Biochemist: The target is a cupin domain-containing protein from Pseudomonadota, possibly just one domain of it: MGPEGGSARLLAGTSGPDMVELWRWEMHPGEVFTSLGHPHGTFELFHVEQGILELCVVDTVTTIGAGNAAVARTDSPHHYANRGDGLLIFTMTVAEPGSL

The starting nanobody, numbered sequentially along its chain, is: EVQVVESGGGLVQPGGSLRLSCAASGFSFSESYWRLGWYRQAPGNQHERVAIIFSDGSTYYPDSVKGRFTISRDNAKNTGYLQMNSLKSEDTAVYYCATRVVSPRGGYGYYWGQGTQVTVSS

This is the structural model for those sequences.
């Protein structure tokens, strides 16, 4: 549960050696979720079902609207934000190399 | 901030048992979505995942430890555990706990402990 009632839920995950997880995110307007980064080589795929996702990795900002998808390497500080005025719903796949 | 700290490592003879603890802070096992894992690294090797527990209670073990290792948690103590039975010399490694979690204060990420040494030797 996020600061304003948003959520992220783990829907499914692999057992390894590569860890691949499927997450469902719901974020209310103004919410920001911040990460210091995932293990080296981790990347994330995004598909926005509703609303507009703002993804910032270090200094690179990407905006992803409903029906669109993106990929980003997320082993650096990053955050997800809802800068719109409606509910943001997206799915996210996290792919983490099995050997760290 | 989210933090995990391991304890319970030590020296044990082959066939012996140890229980490792992973004390968590900065999130609650009762109030967050989370995944807790135990990993190990022997000298000259990469990290190997040895047990995972998900917030819904489901678990995963690779074949190398299945039937010998059991991951569990105590929500009241906000602590995870790895019970290691029938230990073999091949289990000698530094054991780490790690969690991927969304915190109530808007944090999300992957958090490793500092590790605890397990040595299986006669």
């Amino acid at each position: 549960m996020g600061p304003e009632g948003g959520s992220a839920r783990l829907l499914a995950g692999t057992s390894g050696p590569d860890m691949v997880e499927l997450w469902r995110w719901e974020m209310h307007p103004g919410e920001v979720f911040t990460s210091l980064g995932h293990p080296h080589g981790t990347f994330e795929l995004f598909h926005v079902e509703q609303g507009i996702l703002e993804l910032c990795v270090v200094d690179t900002v990407t905006t992803i609207g409903a029906g669109n998808a993106a990929v980003a390497r997320t082993d650096s500080p990053h955050h997800y934000a809802n800068r719109g005025d409606g509910l943001l719903i997206f799915t996210m796949t996290v792919a983490e190399p099995g050997s760290l | 901030e989210v933090q995990v700290v391991e304890s319970g490592g030590g020296l044990v003879q082959p066939g012996g048992s140890l229980r490792l603890s992973c004390a968590a802070s900065g999130f609650s096992f009762s109030e967050s979505y989370w995944r807790l894992g135990w990993y190990r690294q022997a000298p000259g090797n990469q990290h190997e995942r040895v047990a995972i527990i998900f917030s819904d209670g489901s678990t995963y073990y690779p074949d190398s430890v299945k039937g010998r290792f059991t991951i569990s948690r105590d929500n009241a103590k906000n602590t995870g555990y790895l019970q290691m039975n029938s230990l073999k010399s091949e289990d000698t490694a530094v054991y780490y706990c790690a969690t991927r979690v969304v915190s109530p204060r808007g944090g999300y990420g992957y958090y490793w402990g500092q590790g605890t040494q397990v040595t299986v030797s006669s």

Structural biologist: Every structure and every effect on binding here is a computational prediction, not a measurement.

Biochemist: Is the nanobody's S58R variant predicted to be a stronger binder than the starting template, or a weaker one?

Structural biologist: Neither; it should bind about equally. Ser58 in CDR2 has no steady target contact, and the arginine variant cannot be placed reliably. The template stays.

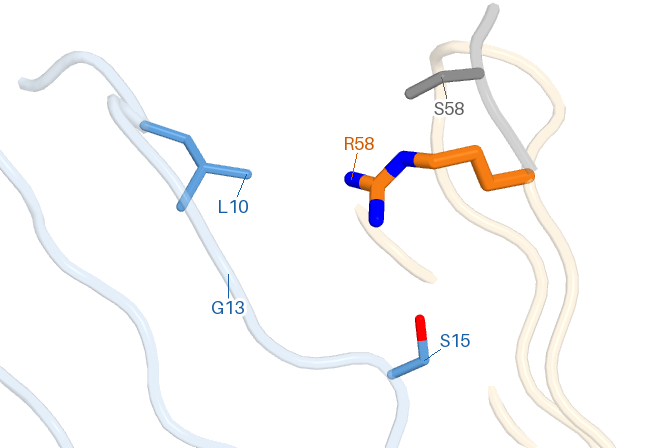
S58R, with the old side chain gray, the new one orange, and target Leu10, Gly13 and Ser15 blue. Here and below, any dashes link polar atoms that lie close in one sampled model; the text counts only contacts that most of the models share.

Biochemist: Does Y33F/G106P/Y110P lose affinity?

Structural biologist: Yes, predicted affinity falls. In the template, Tyr33 rests against target Arg9, Tyr110 meets target Pro39, and Gly106 shares a backbone hydrogen bond with target Thr34. Prolines might distort CDR3, but the variant's pose is too uncertain to tell.

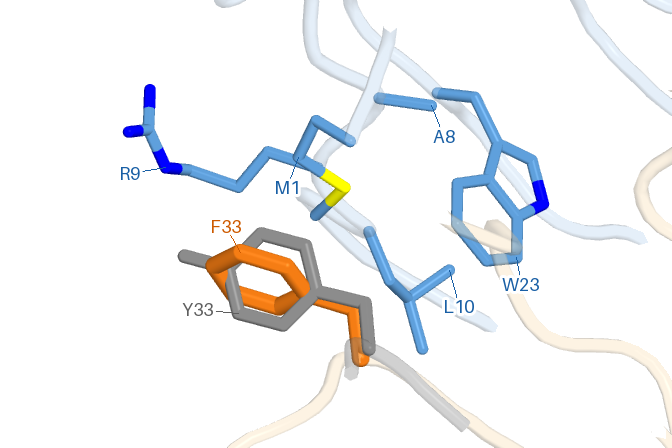
Y33F beside target Ala8, Arg9, Leu10 and Trp23.

Biochemist: S58R/Y108F: keep or toss?

Structural biologist: Keep; predicted binding improves, making this the template. Arg58 now hydrogen-bonds to the backbone of target Gly13 and Thr14. Phe108 retains the tyrosine's packing against target Trp23, Trp25, His38 and Met92, though contacts with target Tyr80 and Thr34 drop out, as do some of binder Arg100's. Since S58R alone changes little, removing the hydroxyl probably helps, perhaps because this largely aromatic pocket prefers a nonpolar ring tip.

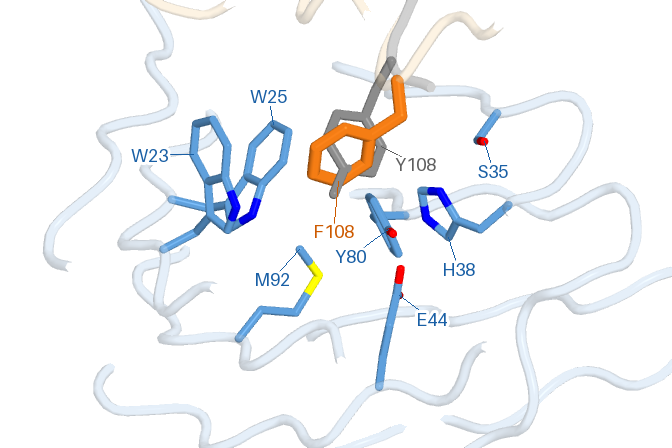
Y108F among target Trp23, Trp25, His38, Tyr80 and Met92.

Biochemist: Which describes Y33L/R35I/G106L: stronger than the template, or weaker?

Structural biologist: Weaker, by prediction. Binder Arg35 forms salt bridges with target Glu21 and Glu96, which isoleucine cannot do. The variant also gives up the Tyr33 ring lying against target Arg9, Leu10 and Trp23, and flexible Gly106. With no dependable pose, I cannot apportion the blame.

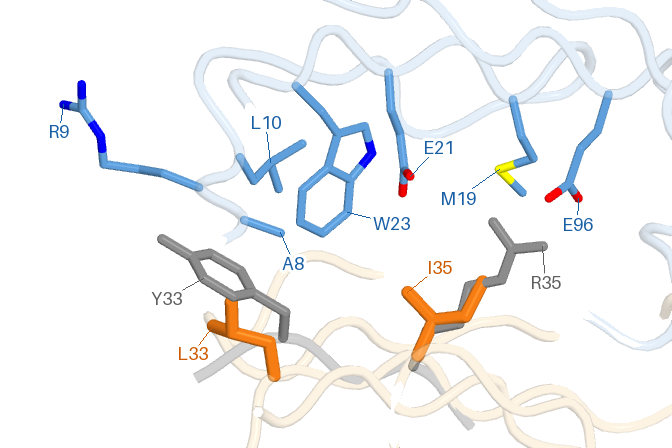
Y33L/R35I laid onto the template's pose, near target Arg9, Glu21, Trp23 and Glu96.

Biochemist: Does R100N/G106K/Y110P cost affinity?

Structural biologist: Yes, the predicted loss is large. Arg100 pairs with target Glu21, while Tyr110 contacts target His38 and Pro39 and hydrogen-bonds to Glu96. Losing that charge and that ring could both matter, as could replacing Gly106, but the new contacts are unresolved.

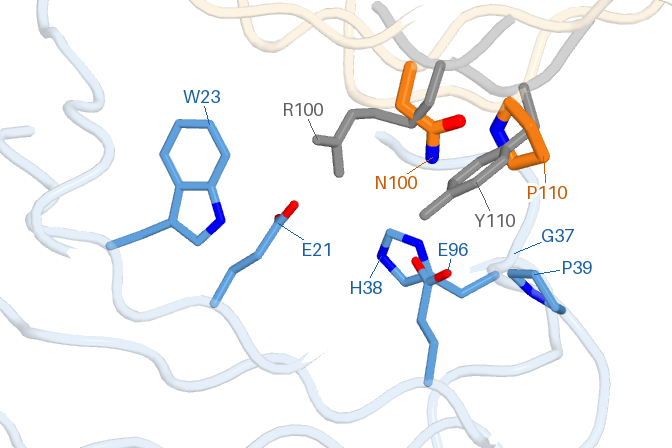
R100N/Y110P with target Glu21, His38, Pro39 and Glu96.

Biochemist: Keep or toss Y33N?

Structural biologist: Keep; modelled binding improves, and it becomes the template. Asn33 in CDR1 still lies against target Arg9, Leu10 and Trp23, and adds hydrogen bonds to the backbone of Ala8 and Leu10. Its short amide, both donor and acceptor, seems well suited to that strand. Elsewhere, binder Arg100 regains its salt bridge to target Glu96, and binder Gly106 its backbone bond to target Thr34.

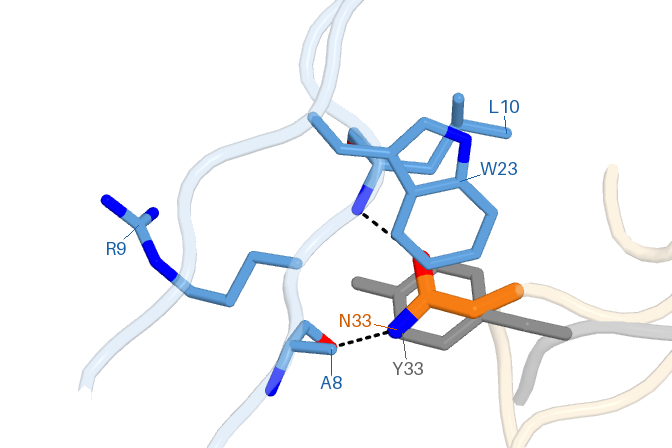
Y33N beside target Ala8, Arg9, Leu10 and Trp23.

Biochemist: Is R100V/R105L/F108T a stronger binder or a weaker one?

Structural biologist: Far weaker in the prediction, with no trustworthy pose. Valine cannot replace Arg100's salt bridges to target Glu21 and Glu96, and threonine is probably too small for the pocket Phe108 fills. Arg105 only grazes target Pro3, so it is the least obvious suspect.

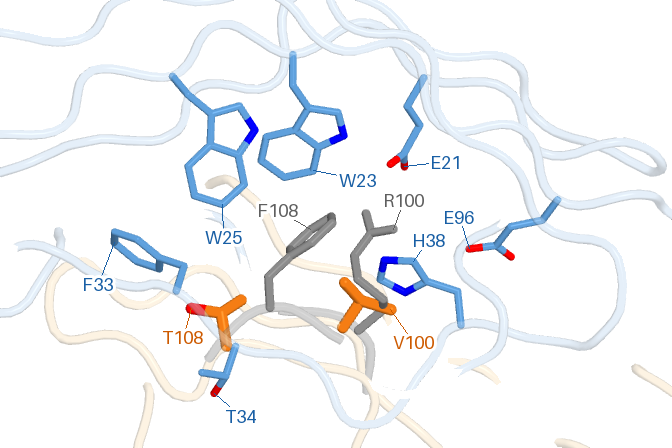
R100V/F108T laid onto the template's pose, near target Glu21, Trp23, Trp25 and Glu96.

Biochemist: Does V102I/G107R/Y110M lose affinity?

Structural biologist: Yes, computed affinity drops. Ile102 keeps target Ala8 and Phe33 but trades Trp23 for Trp25, and Arg107 only skims the surface. Met110 still meets target Pro39 but lacks tyrosine's hydrogen bond to Glu96. Binder Asn33 also loses its bonds to the target backbone, and new contacts elsewhere apparently don't compensate.

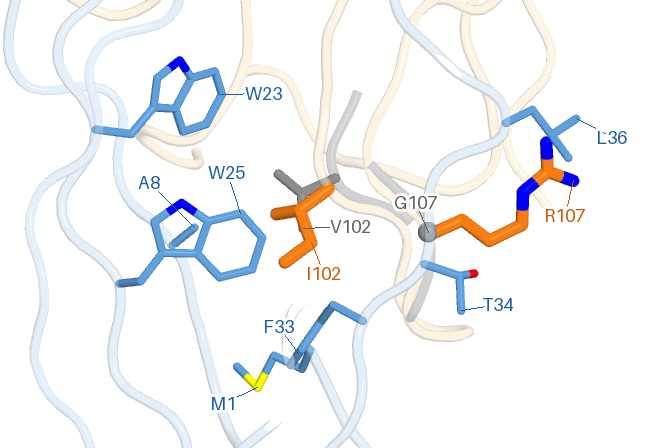
V102I/G107R with target Ala8, Trp23, Trp25, Phe33 and Leu36.

Biochemist: R35G/G109N: keep or toss, binding-wise?

Structural biologist: Toss; predicted binding worsens sharply. Glycine removes Arg35's salt bridges and its packing against target Met19. Asn109 gains hydrogen bonds to target Thr34 and Ser35, but the nanobody shifts and its Asn33 loses hold of the target strand. New hydrogen bonds need not mean a better interface.

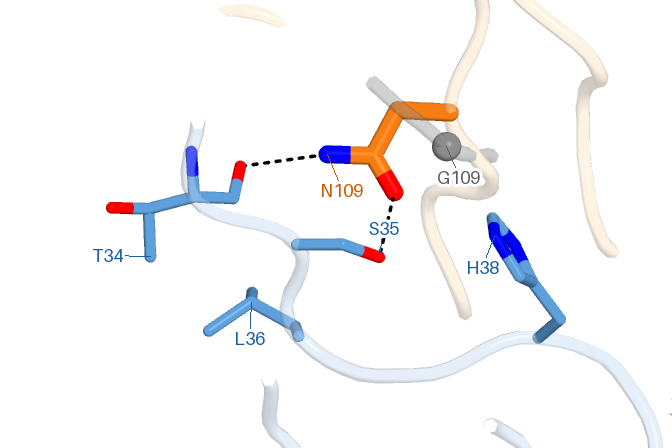
G109N near target Thr34, Ser35, Leu36 and His38.

Biochemist: Is F54V/Y60F/Y110F stronger or weaker than the template?

Structural biologist: Weaker, as modelled. Val54 and Phe60 both stay against target Ser15 but lose Met19. Phe110 keeps target Pro39 but has no hydroxyl for Glu96, and binder Asn33 sheds contacts too. Any of these losses could contribute.

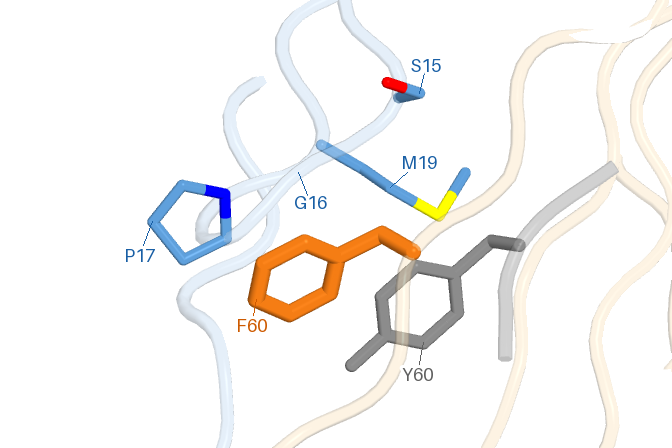
Y60F beside target Ser15, Gly16, Pro17 and Met19.

Biochemist: Does S103I give up affinity?

Structural biologist: Yes, a great deal, according to the prediction. Serine and isoleucine both merely brush target Phe33, so local contacts don't explain it. Binder Asn33 loses its hydrogen bonds to target Ala8 and Leu10, which suggests an indirect effect on CDR1.

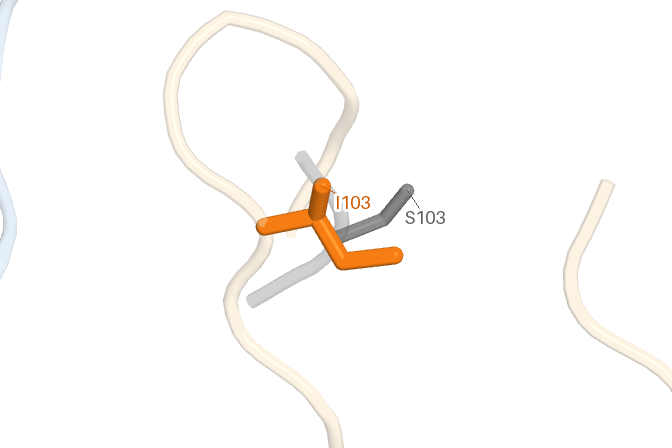
S103I, with no target residue close enough to be drawn.

Biochemist: Would you keep or toss I52V?

Structural biologist: Either; predicted binding is essentially unaffected. Valine is a carbon shorter but still reaches target Met19, which seems sufficient. The template retains Ile52.

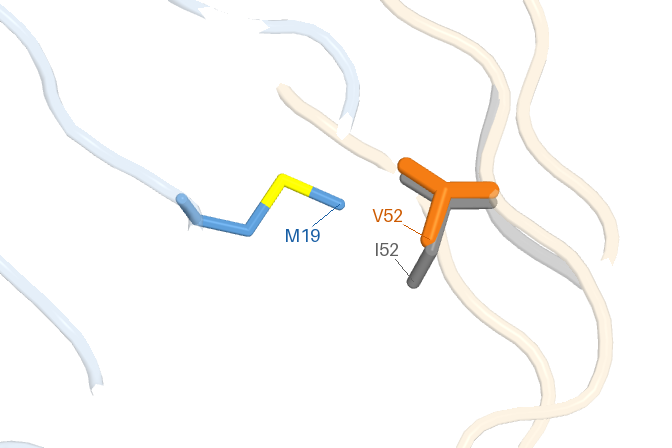
I52V next to target Met19.

Biochemist: Does F108Y make a stronger binder or a weaker one?

Structural biologist: A far weaker one is predicted. Phe108 sits among target Trp23, Trp25, His38, Tyr80 and Met92, its backbone bonded to Thr34 and Ser35. Restoring the hydroxyl leaves no reliable pose. That supports the pocket's preference for phenylalanine, possibly because burying a polar group there is costly.

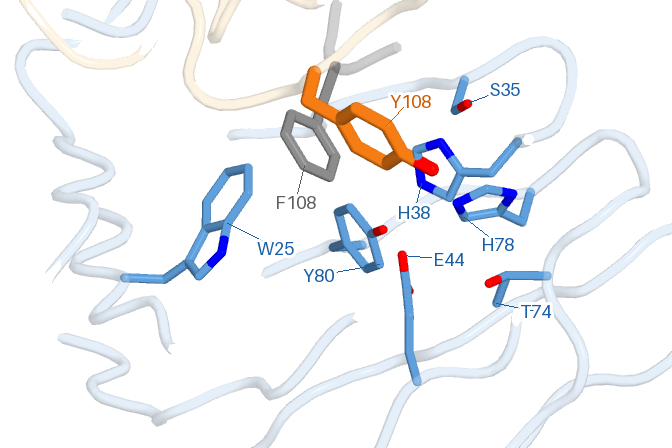
F108Y laid onto the template's pose, near target Trp25, His38, Glu44, His78 and Tyr80.

Biochemist: Does R100Q lose affinity?

Structural biologist: Yes, expected affinity falls steeply, and the pose becomes uncertain. Glutamine is polar but neutral, so it cannot form Arg100's salt bridges with target Glu21 and Glu96. I infer that this acidic patch needs arginine's charge, and perhaps its reach.

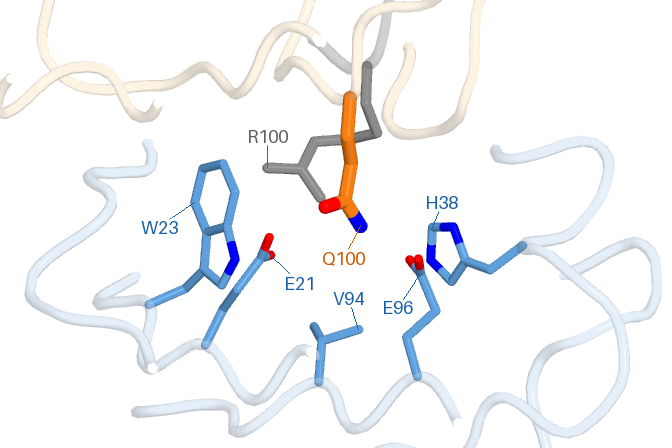
R100Q with target Glu21, Trp23, His38 and Glu96.

Biochemist: E31S/F54N/G107F: keep or toss?

Structural biologist: Keep; computed binding improves, so this is the new template. Phe107 lies against target Ser35 and Leu36, whereas glycine hardly reached the surface. Asn54 gives up packing against target Ser15 and Met19, while binder Arg58 gains a salt bridge to target Glu21. Position 31 makes no steady contact either way. The mutations arrive together, so none earns sole credit.

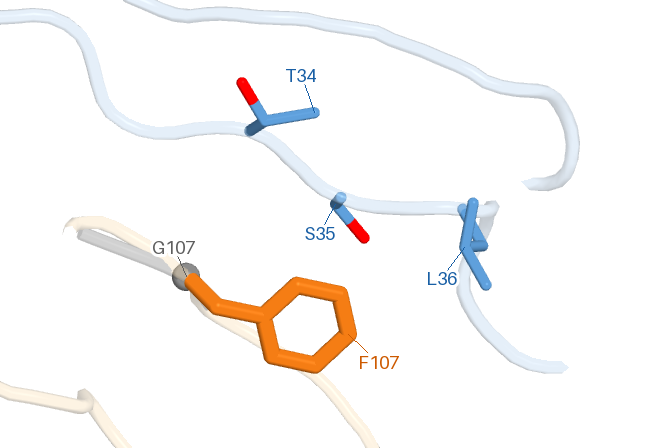
G107F beside target Thr34, Ser35 and Leu36.

Biochemist: Which fits I52T/R58Q/R100Y, stronger or weaker?

Structural biologist: Much weaker, by prediction. Both arginines lose their salt bridges to target Glu21. Gln58 instead hydrogen-bonds to target Ser15, Tyr100 leans on target Glu21 and Trp23, and Thr52 scarcely reaches target Met19. Neutral contacts seem poor substitutes for charge pairing, though the lost packing may matter too.

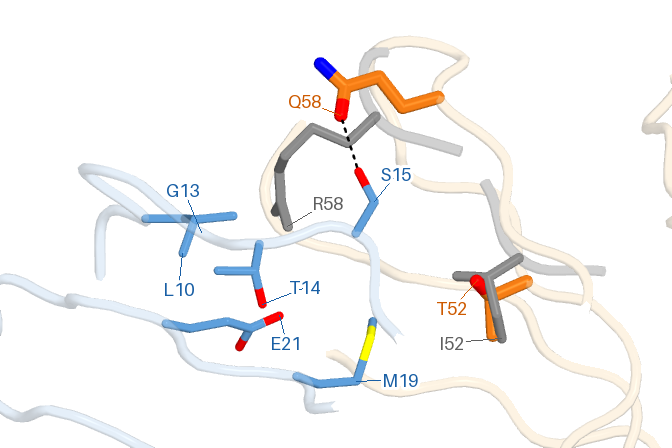
I52T/R58Q with target Gly13, Thr14, Ser15, Met19 and Glu21.

Biochemist: Is affinity lost with F107R?

Structural biologist: Yes, the modelled loss is large. Packing against target Ser35 and Leu36 disappears, and arginine only grazes Thr34. Binder Asn33 also loses its bonds to the target strand. A hydrophobic ring apparently suits this spot better than a flexible, charged chain.

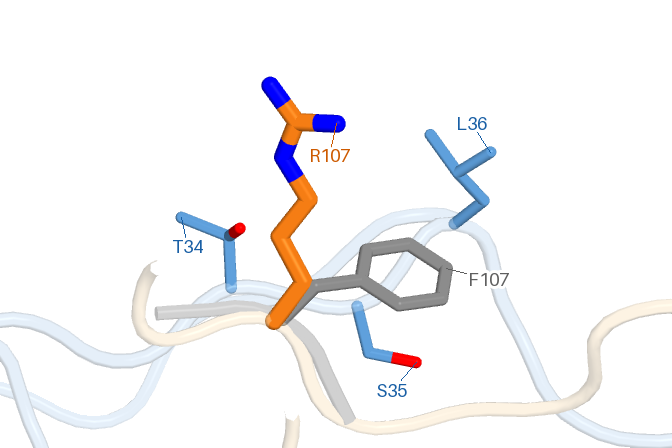
F107R beside target Thr34, Ser35 and Leu36.

Biochemist: Keep or toss R58N/S103M/G109S?

Structural biologist: Toss; predicted binding is far worse. Asparagine lacks the length and charge with which Arg58 engages target Gly13, Thr14 and Glu21. Ser103 and Gly109 hardly touch the target, but larger residues might disturb CDR3. Without a credible pose, the cause stays open.

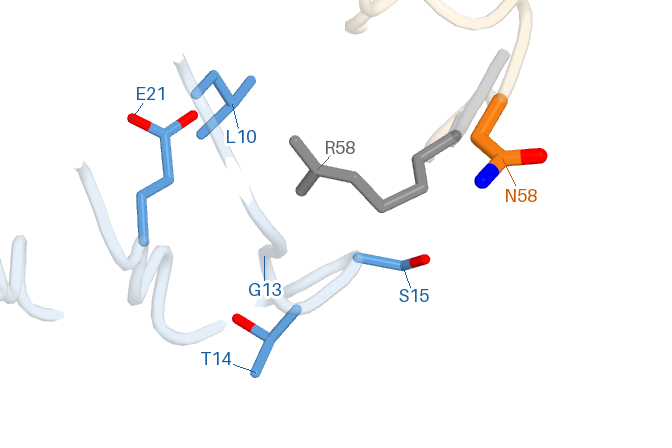
R58N laid onto the template's pose, near target Gly13, Thr14 and Glu21.

Biochemist: Which design is best overall?

Structural biologist: The one carrying E31S/Y33N/F54N/S58R/G107F/Y108F. It is predicted to bind far better than the start, with moderate confidence in its interface.

Its sequence is: EVQVVESGGGLVQPGGSLRLSCAASGFSFSSSNWRLGWYRQAPGNQHERVAIINSDGRTYYPDSVKGRFTISRDNAKNTGYLQMNSLKSEDTAVYYCATRVVSPRGFFGYYWGQGTQVTVSS

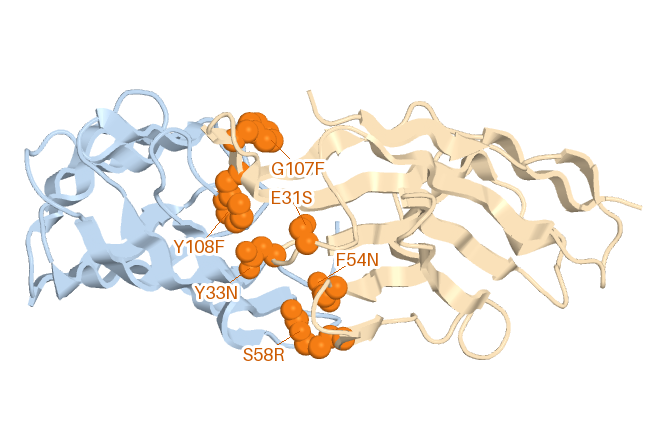
The final complex, with the target pale blue, the binder pale orange, and side chains that differ from the start as orange spheres.

Biochemist: So what does this target want from a binder?

Structural biologist: The predictions favor phenylalanine at binder position 108, in the pocket around target Trp23 and Trp25, and asparagine at 33, bonding to the backbone of target Ala8 and Leu10. They favor arginines at binder positions 35, 58 and 100, facing the acidic patch of target Glu21 and Glu96. Around that core, they favor binder Phe107 against target Ser35 and Leu36, binder Tyr110 with its hydroxyl available to target Glu96, and isoleucine or valine at 52 against target Met19.

On the binder, they disfavor a hydroxyl on the ring at 108, neutralizing Arg100, arginine at 107 and isoleucine at 103. Prolines in CDR3 and replacements for Arg35 or Arg58 also look risky, though that evidence comes only from combined mutations.